# Side-chain swaps in a minibinder against a bacterial response regulatory domain

The target is a bacterial protein containing a response regulatory domain. Its site spans several helices, short stretches of strand and neighbouring loops, mixing hydrophobic and charged side chains. The binder is a 92-residue miniprotein with three helices and two strands.

Target sequence: MSTESPLKDKMILAVDDEPDVLETLAELLDMCQVITKTRYEDAVVYLNNNSPDLAILDIMGVNGFDLLELCVAKKIDAVMLTAHAFSVESLKKSLDLGASAYLPKEKMADIVSFLEDVVTLEHQENWQRLFKRLGGFLNATFGGDWNKDLIEIGPFIVPE

Starting binder: SFEEAETRLLEILMEIAQEPGGAEEALSIFLRFLAHNYHEHRHHHHDDDEEELLRLFSRSFRYFRFLLYIESGFSIELNDDGRFKLFPRRRR

Predicted structure:
Amino acid sequence: MSTESPLKDKMILAVDDEPDVLETLAELLDMCQVITKTRYEDAVVYLNNNSPDLAILDIMGVNGFDLLELCVAKKIDAVMLTAHAFSVESLKKSLDLGASAYLPKEKMADIVSFLEDVVTLEHQENWQRLFKRLGGFLNATFGGDWNKDLIEIGPFIVPE
Amino acid sequence: SFEEAETRLLEILMEIAQEPGGAEEALSIFLRFLAHNYHEHRHHHHDDDEEELLRLFSRSFRYFRFLLYIESGFSIELNDDGRFKLFPRRRR
């Protein structure tokens, strides 16, 4: 049985005021049903009447943060797509408002692999619960050097 | 403040993560940042504040995860036994 992309047949809303960006996204995501909107108002109408699996939201041209808040309220995963300059502040704002992920448009050619990771990362969103479970353990051990033994490289578990 | 230190650290880690071998170094530094803040917090605060600290750590770790992935192509998993596994994004 071949392993298929976790994106296959996903319904994705892509909102960007640049039609060429939307065309490129639709071509890259040819395993998905991509719904494109160039205007904030049309995206709002779509979201009020539909539940896509994921939204890709331009920040700058379509009131992307307002769309992000709407997606979060409807429990739709949203990935923010940003022009050029990556900044820690923009990353923090996007994630604090509830974005599932953040990608510079400069890396848009990698969108398929990136979204595949986002879908997988959603299954790992229990990091807060994991940190809570490890809290007493962290208190006993973080003060020493045990974190040197905590990091493994690559896809294989190395005996520690 | 924690948030100011966090932002400055993440800016530094962004540069480190771009270098060969930088993902492991960036993660090690980030974990030391968390450990330092955990010990500072425990020295000055009551036990019921620990839950708030761990929420801040979870949020901070989420920022770091995306920064690391964007800058280095590595993803992080936390195993049930508390070990962090770094793995590169699959090519293709």

Every structure and outcome here is computed, not measured, with binding predicted from how a model scores the interface. Each round alters the best design so far and is compared with it. Residues belong to the binder unless assigned to the target.

## Round 1: R59K and R62K

R59K and R62K, both in helix 3, score level with the starting design, which is kept. Position 59 only grazes target D96 with either side chain. K62 still rests on target L95 but lacks the arginine's hydrogen bond to the backbone of target A99, suggesting that this bond is dispensable.

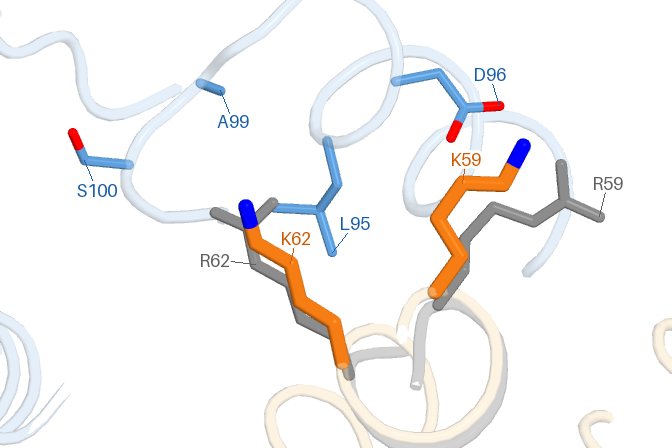
R59K and R62K beside target L95, D96 and A99, with old side chains gray, new ones orange and target residues blue. Each close-up shows one of several predicted models, with close polar atoms joined by dashes; the text goes by what most predictions agree on, which may be fewer bonds.

## Round 2: F57L and S75R

F57L in helix 3 and S75R in strand 1 are predicted to be advantageous, and both are carried forward. The leucine settles against target F131, which the phenylalanine only brushed. R75 comes just within reach of target D117 and L121, where serine had no lasting contact. As the binder shifts, F84 also meets target F137. Closer hydrophobic packing and a positive charge near an aspartate could each contribute.

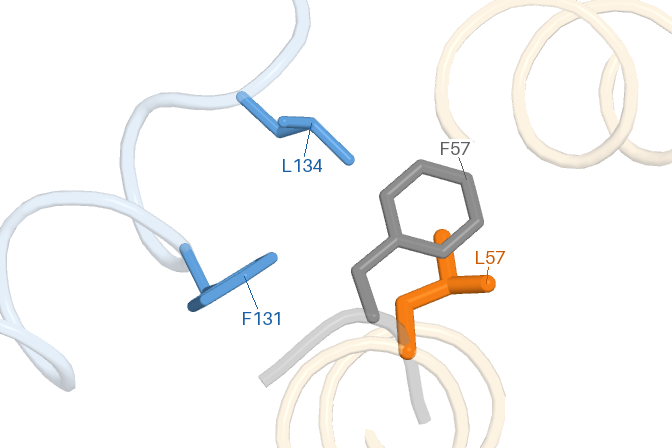
F57L with target F131 and L134.

## Round 3: I12R, R32E, S58A and Y63L

Together, I12R, R32E, S58A and Y63L score far below the best design so far and are dropped. In helix 3, L63 lies against target L91, K92 and L95 but gives up the tyrosine's packing and hydrogen bond with target D96. In helix 2, E32 loses the arginine's contact with target F142. A58 still touches target F131, and position 12 stays off the interface. No single swap can be blamed.

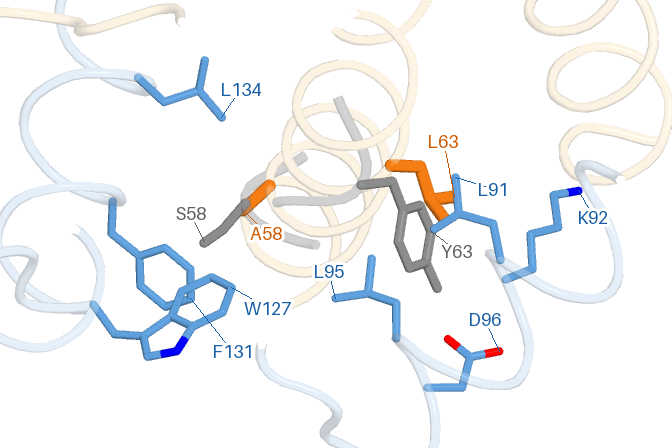
Y63L and S58A with target L91, K92, L95, D96 and F131.

## Round 4: R65A and E77P

R65A in helix 3 with E77P in strand 1 is predicted to be damaging, so neither stays. Alanine loses the arginine's packing on target W127, and proline loses faint contacts with target Q124 and W127. Proline also lacks a backbone NH and often disrupts strands, so the cost may lie in the binder's own fold.

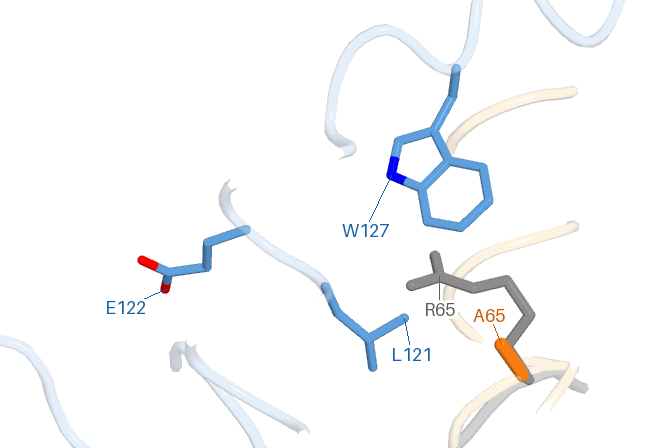
R65A with target L121, E122 and W127.

## Round 5: R8E and Y63K

With R8E in helix 1 and Y63K in helix 3, the design scores far lower and is discarded. The model finds no reliable placement for it, so its contacts are unknown. R8 only skimmed target P155 and F156, whereas Y63 lay across target K92, L95 and D96. A lysine there would replace a broad ring and bring positive charge near target K92, a plausible but unproven liability.

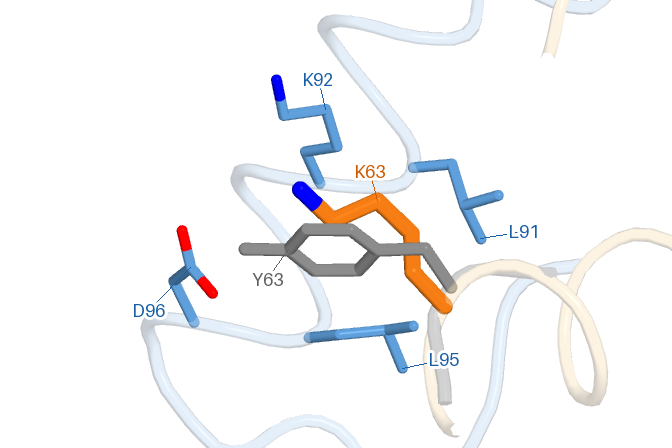
Y63K, with the variant laid onto the earlier design's pose, beside target L91, K92, L95 and D96.

## Round 6: E71D

E71D, alone in helix 3, scores below the best design so far and is not retained. The acid, shorter by one methylene, trades a glancing contact with target F86 for one with target K107. The binder moves, and M14 also leaves target F86. These small changes do not clearly explain the result, although aspartate generally suits helices less well than glutamate.

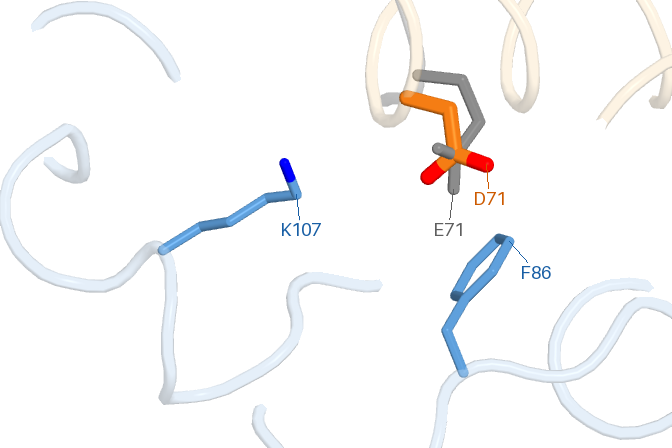
E71D with target F86 and K107.

## Round 7: L10I and R59T

The prediction for L10I in helix 1 with R59T in helix 3 is severely damaging, and the pair is set aside. No dependable bound arrangement emerges. Previously, L10 rested on target V88 and R59 was barely within reach of target D96. Both replacements branch at the beta carbon, which may strain their helices or disturb the fit against target V88.

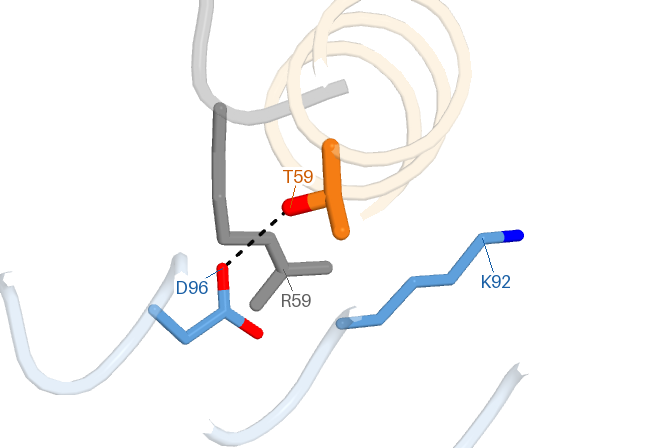
R59T with target K92 and D96.

## Round 8: S58D

S58D in helix 3 is predicted to be damaging, and serine stays. Both residues sit against target F131, but the binder shifts, parting L31 from target F142 and H39 from target W146. A carboxylate is costly to strip of water, and an aromatic ring offers little in return, which probably makes this a poor place for an acid.

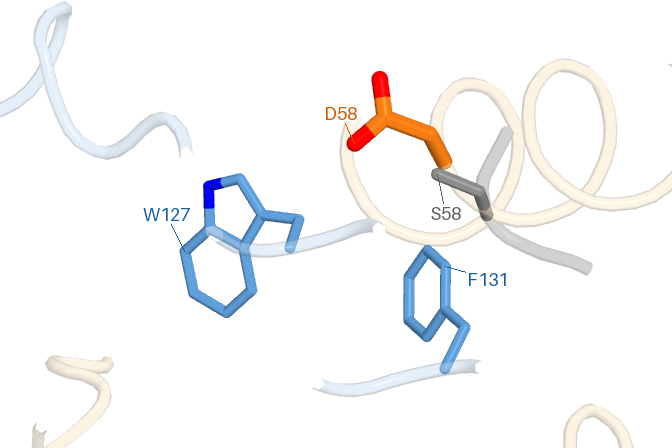
S58D with target W127 and F131.

## Round 9: L9Y, I29Q, Y63H and I70N

The combination of L9Y, I29Q, Y63H and I70N scores far below the best design so far and is abandoned. Positions 9 and 29 make no lasting target contact before or after. H63 keeps a hydrogen bond to target D96, so that bond alone cannot protect the design. I70, in helix 3, nestled among target F86, Y102, P104 and K107. Asparagine gains a hydrogen bond to the backbone of target Y102 but keeps only P104 as a packing partner. Lost hydrophobic contact is a likely cause, though not an isolated one.

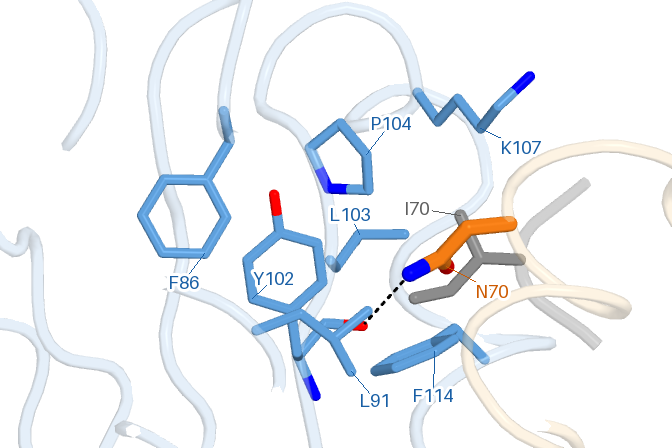
I70N among target F86, Y102, P104 and K107.

## Round 10: L31M, R65Q, F66M and Y69R

L31M in helix 2, with R65Q, F66M and Y69R in helix 3, scores above the best design so far and replaces it. M31 exchanges target F142 for F137 and W146, while flexible M66 adds target L91 to the phenylalanine's partners, L95 and A101. R69 still lies on target F114, now with a hydrogen bond to target S113 and a salt bridge in place of the hydrogen bond to target D117. Arginine suits such a spot, having both a nonpolar stem and a charged tip, but the credit belongs to the group.

Q65 has no stable target contact, so losing position 65's packing on target W127 need not explain round 4.

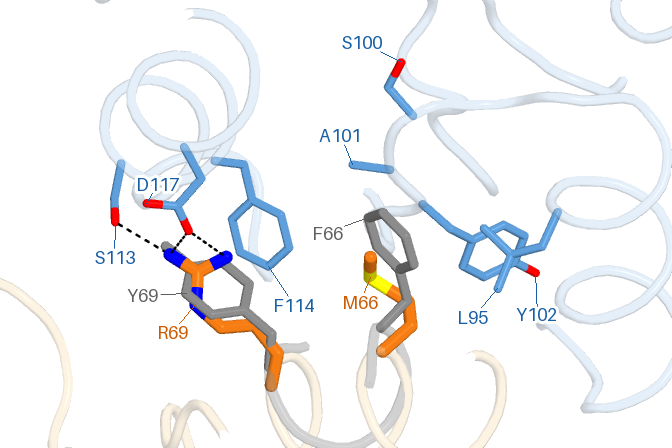
F66M and Y69R with target L95, A101, S113, F114 and D117.

## Round 11: A35R

The single swap A35R in helix 2 is predicted to be advantageous and is adopted. Alanine scarcely reached target L138, whereas arginine extends onto target F142 and W146. Its long chain and flat, positive head suit aromatic faces, which probably explains the gain. Nearby, S28 acquires a hydrogen bond to target N147, and M31 adds contacts with target L150 and I151.

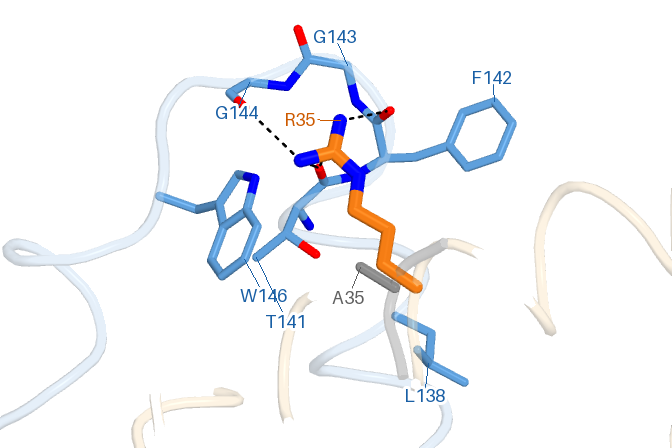
A35R with target L138, F142 and W146.

## Round 12: M66L and F84L

M66L in helix 3 and F84L in strand 2 score below the best design so far and are not kept. Each preserves its contacts and adds one: L66 reaches target Y102, and L84 reaches target I151. However, E24 and L27 lose target I151, and T7 stops packing against target E89. The local contacts do not account for the decline, so the leucines may subtly alter how the binder sits.

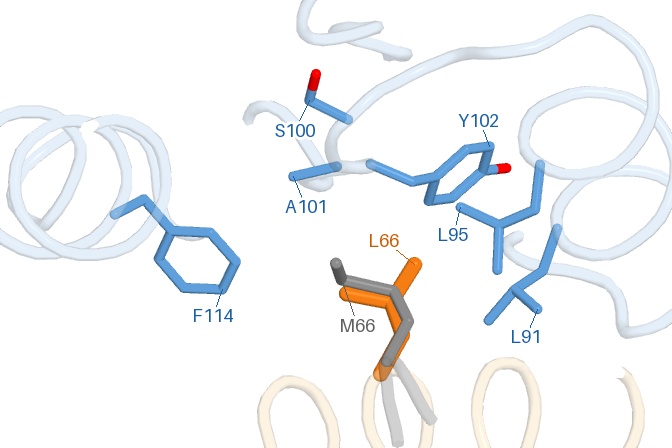
M66L with target L91, L95, A101 and Y102.

## Round 13: L10V, S28P, R62A and L86I

As a set, L10V, S28P, R62A and L86I are predicted to be heavily damaging and go no further. V10 still meets target V88, but P28 forfeits the hydrogen bond to target N147 and may bend helix 2. A62 loses the arginine's packing on target W127 and L130. In strand 2, L86 formed backbone hydrogen bonds with target E152 and G154 and leaned on target I153; I86 keeps none of this. Several separate patches thus suffer at once.

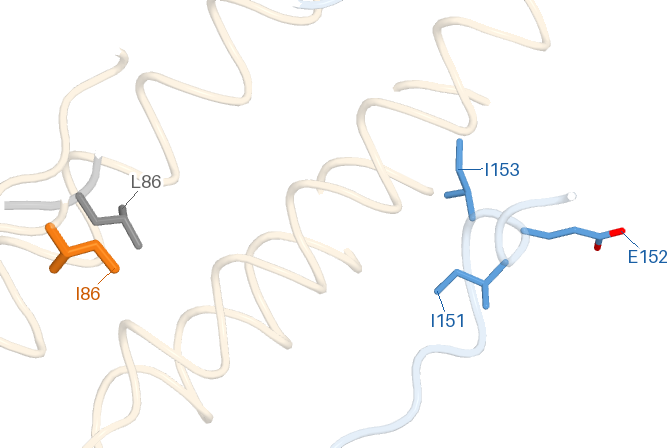
L86I with target I151, E152 and I153.

## Round 14: K85R and F87Y

K85R and F87Y, both in strand 2, are predicted to be tolerated, leaving the best design so far in place. R85 forms a salt bridge with target E152, where lysine simply packed, and R83 gains one too. Position 87 has no persistent target contact with either ring. The added charge pairs bring no evident benefit.

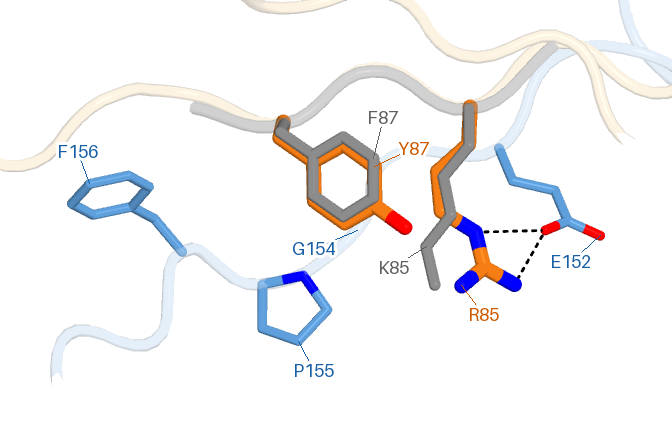
K85R and F87Y with target E152, G154 and F156.

## Round 15: R69A and F87S

Pairing R69A with F87S scores lower, and both are dropped. A69 still touches target F114 but cannot bond to target S113 or D117. Position 87 remains clear of the target. The missing polar bonds are the more direct explanation, although removing a ring from strand 2 could also loosen the binder.

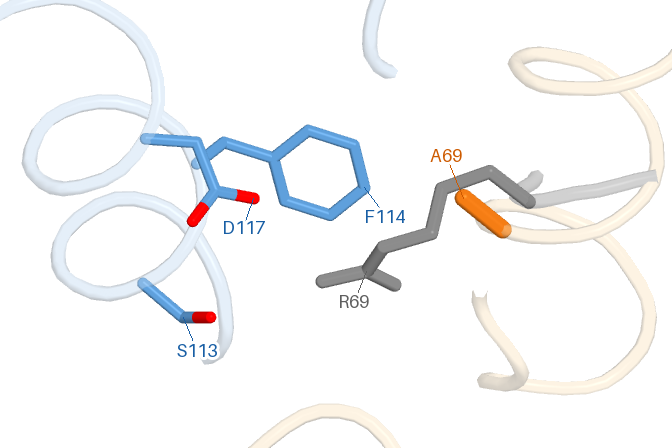
R69A with target S113, F114 and D117.

## Round 16: K85R

On its own, K85R scores about the same as the best design so far and is not adopted. The arginine keeps the lysine's packing on target E152 and adds a salt bridge. This supports the reading of round 14, perhaps because water already satisfies these charges well.

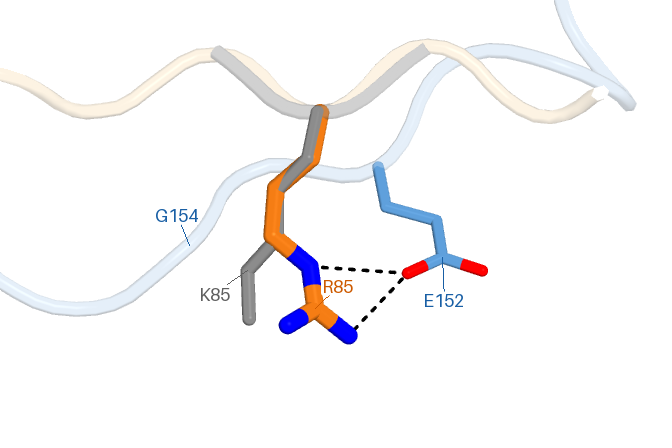
K85R with target E152 and G154.

## Round 17: R69Y, N79D, F84Y and R89E

R69Y, N79D, F84Y and R89E together score far below the best design so far and are discarded. Y69 keeps target F114 and a hydrogen bond to target D117, but loses the salt bridge and the bond to target S113. Y84 stays on target F137 without its backbone bonds to target L150 and E152. In the loop after strand 2, E89 loses the arginine's salt bridge to target D110 and its contact with target P159. Position 79 only grazes target R133 either way. Lost strand pairing and lost charge pairing may both contribute.

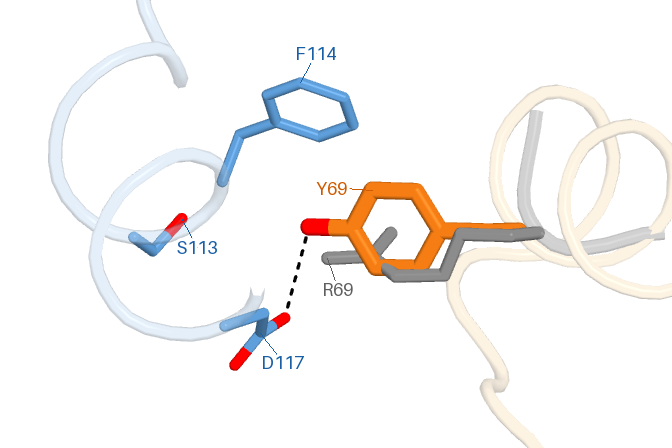
R69Y with target S113, F114 and D117.

## Round 18: N79R

N79R in strand 1 is predicted to be neutral, and asparagine is retained. The arginine replaces a faint contact with target R133 by a salt bridge to target E152. As with position 85, pairing with this glutamate leaves the outcome essentially unchanged.

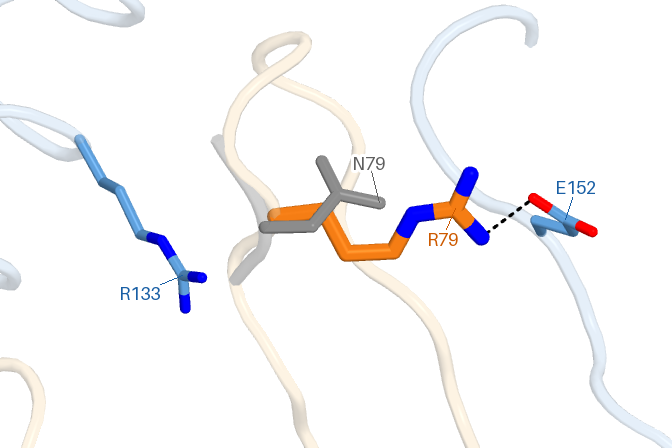
N79R with target R133 and E152.

## The resulting design

The best design overall comes from round 11 and carries L31M, A35R, F57L, R65Q, F66M, Y69R and S75R. It scores far above the start, and its interface is modelled with confidence.

Final binder: SFEEAETRLLEILMEIAQEPGGAEEALSIFMRFLRHNYHEHRHHHHDDDEEELLRLLSRSFRYFQMLLRIESGFRIELNDDGRFKLFPRRRR

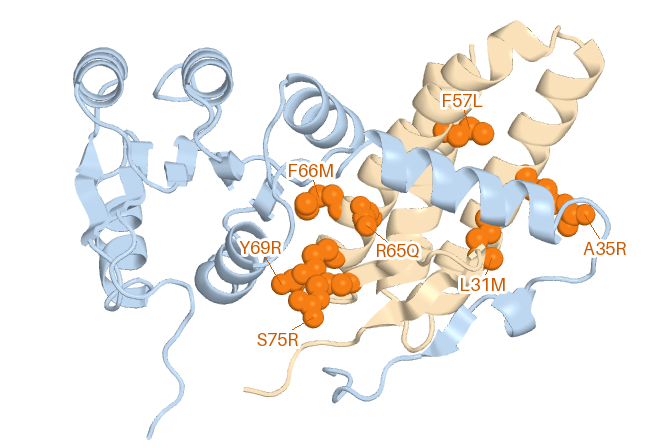
The whole final complex, with the target pale blue, the binder pale orange and side chains that differ from the start as orange spheres.

## What the predictions favor against this target

The predictions favor broad hydrophobic contact from helix 3: tyrosine at 63 across target L91, K92, L95 and D96, methionine at 66 against target L91, L95 and A101, and isoleucine at 70 among target F86, Y102, P104 and F114. Helix 1 covers target V88 with L10. Helix 2 does best with long side chains, M31 and R35, against target F137, F142 and W146. Strand 2 pairs with the backbone of target L150, E152 and G154 through F84 and L86.

Positive charge appears useful at 69 and 75, facing target D117, and at 89, facing target D110. Extra salt bridges to target E152 bring no predicted gain. Of the adopted swaps, only A35R is tested alone, so the other preferences are less certain.

The clearest things to avoid are aspartate at 58, beside target F131, and aspartate in place of E71. Grouped swaps also argue against replacing Y63, making position 70 polar, putting beta-branched residues at 10, introducing proline into helix 2 or strand 1, and disturbing the backbone pairing of strand 2.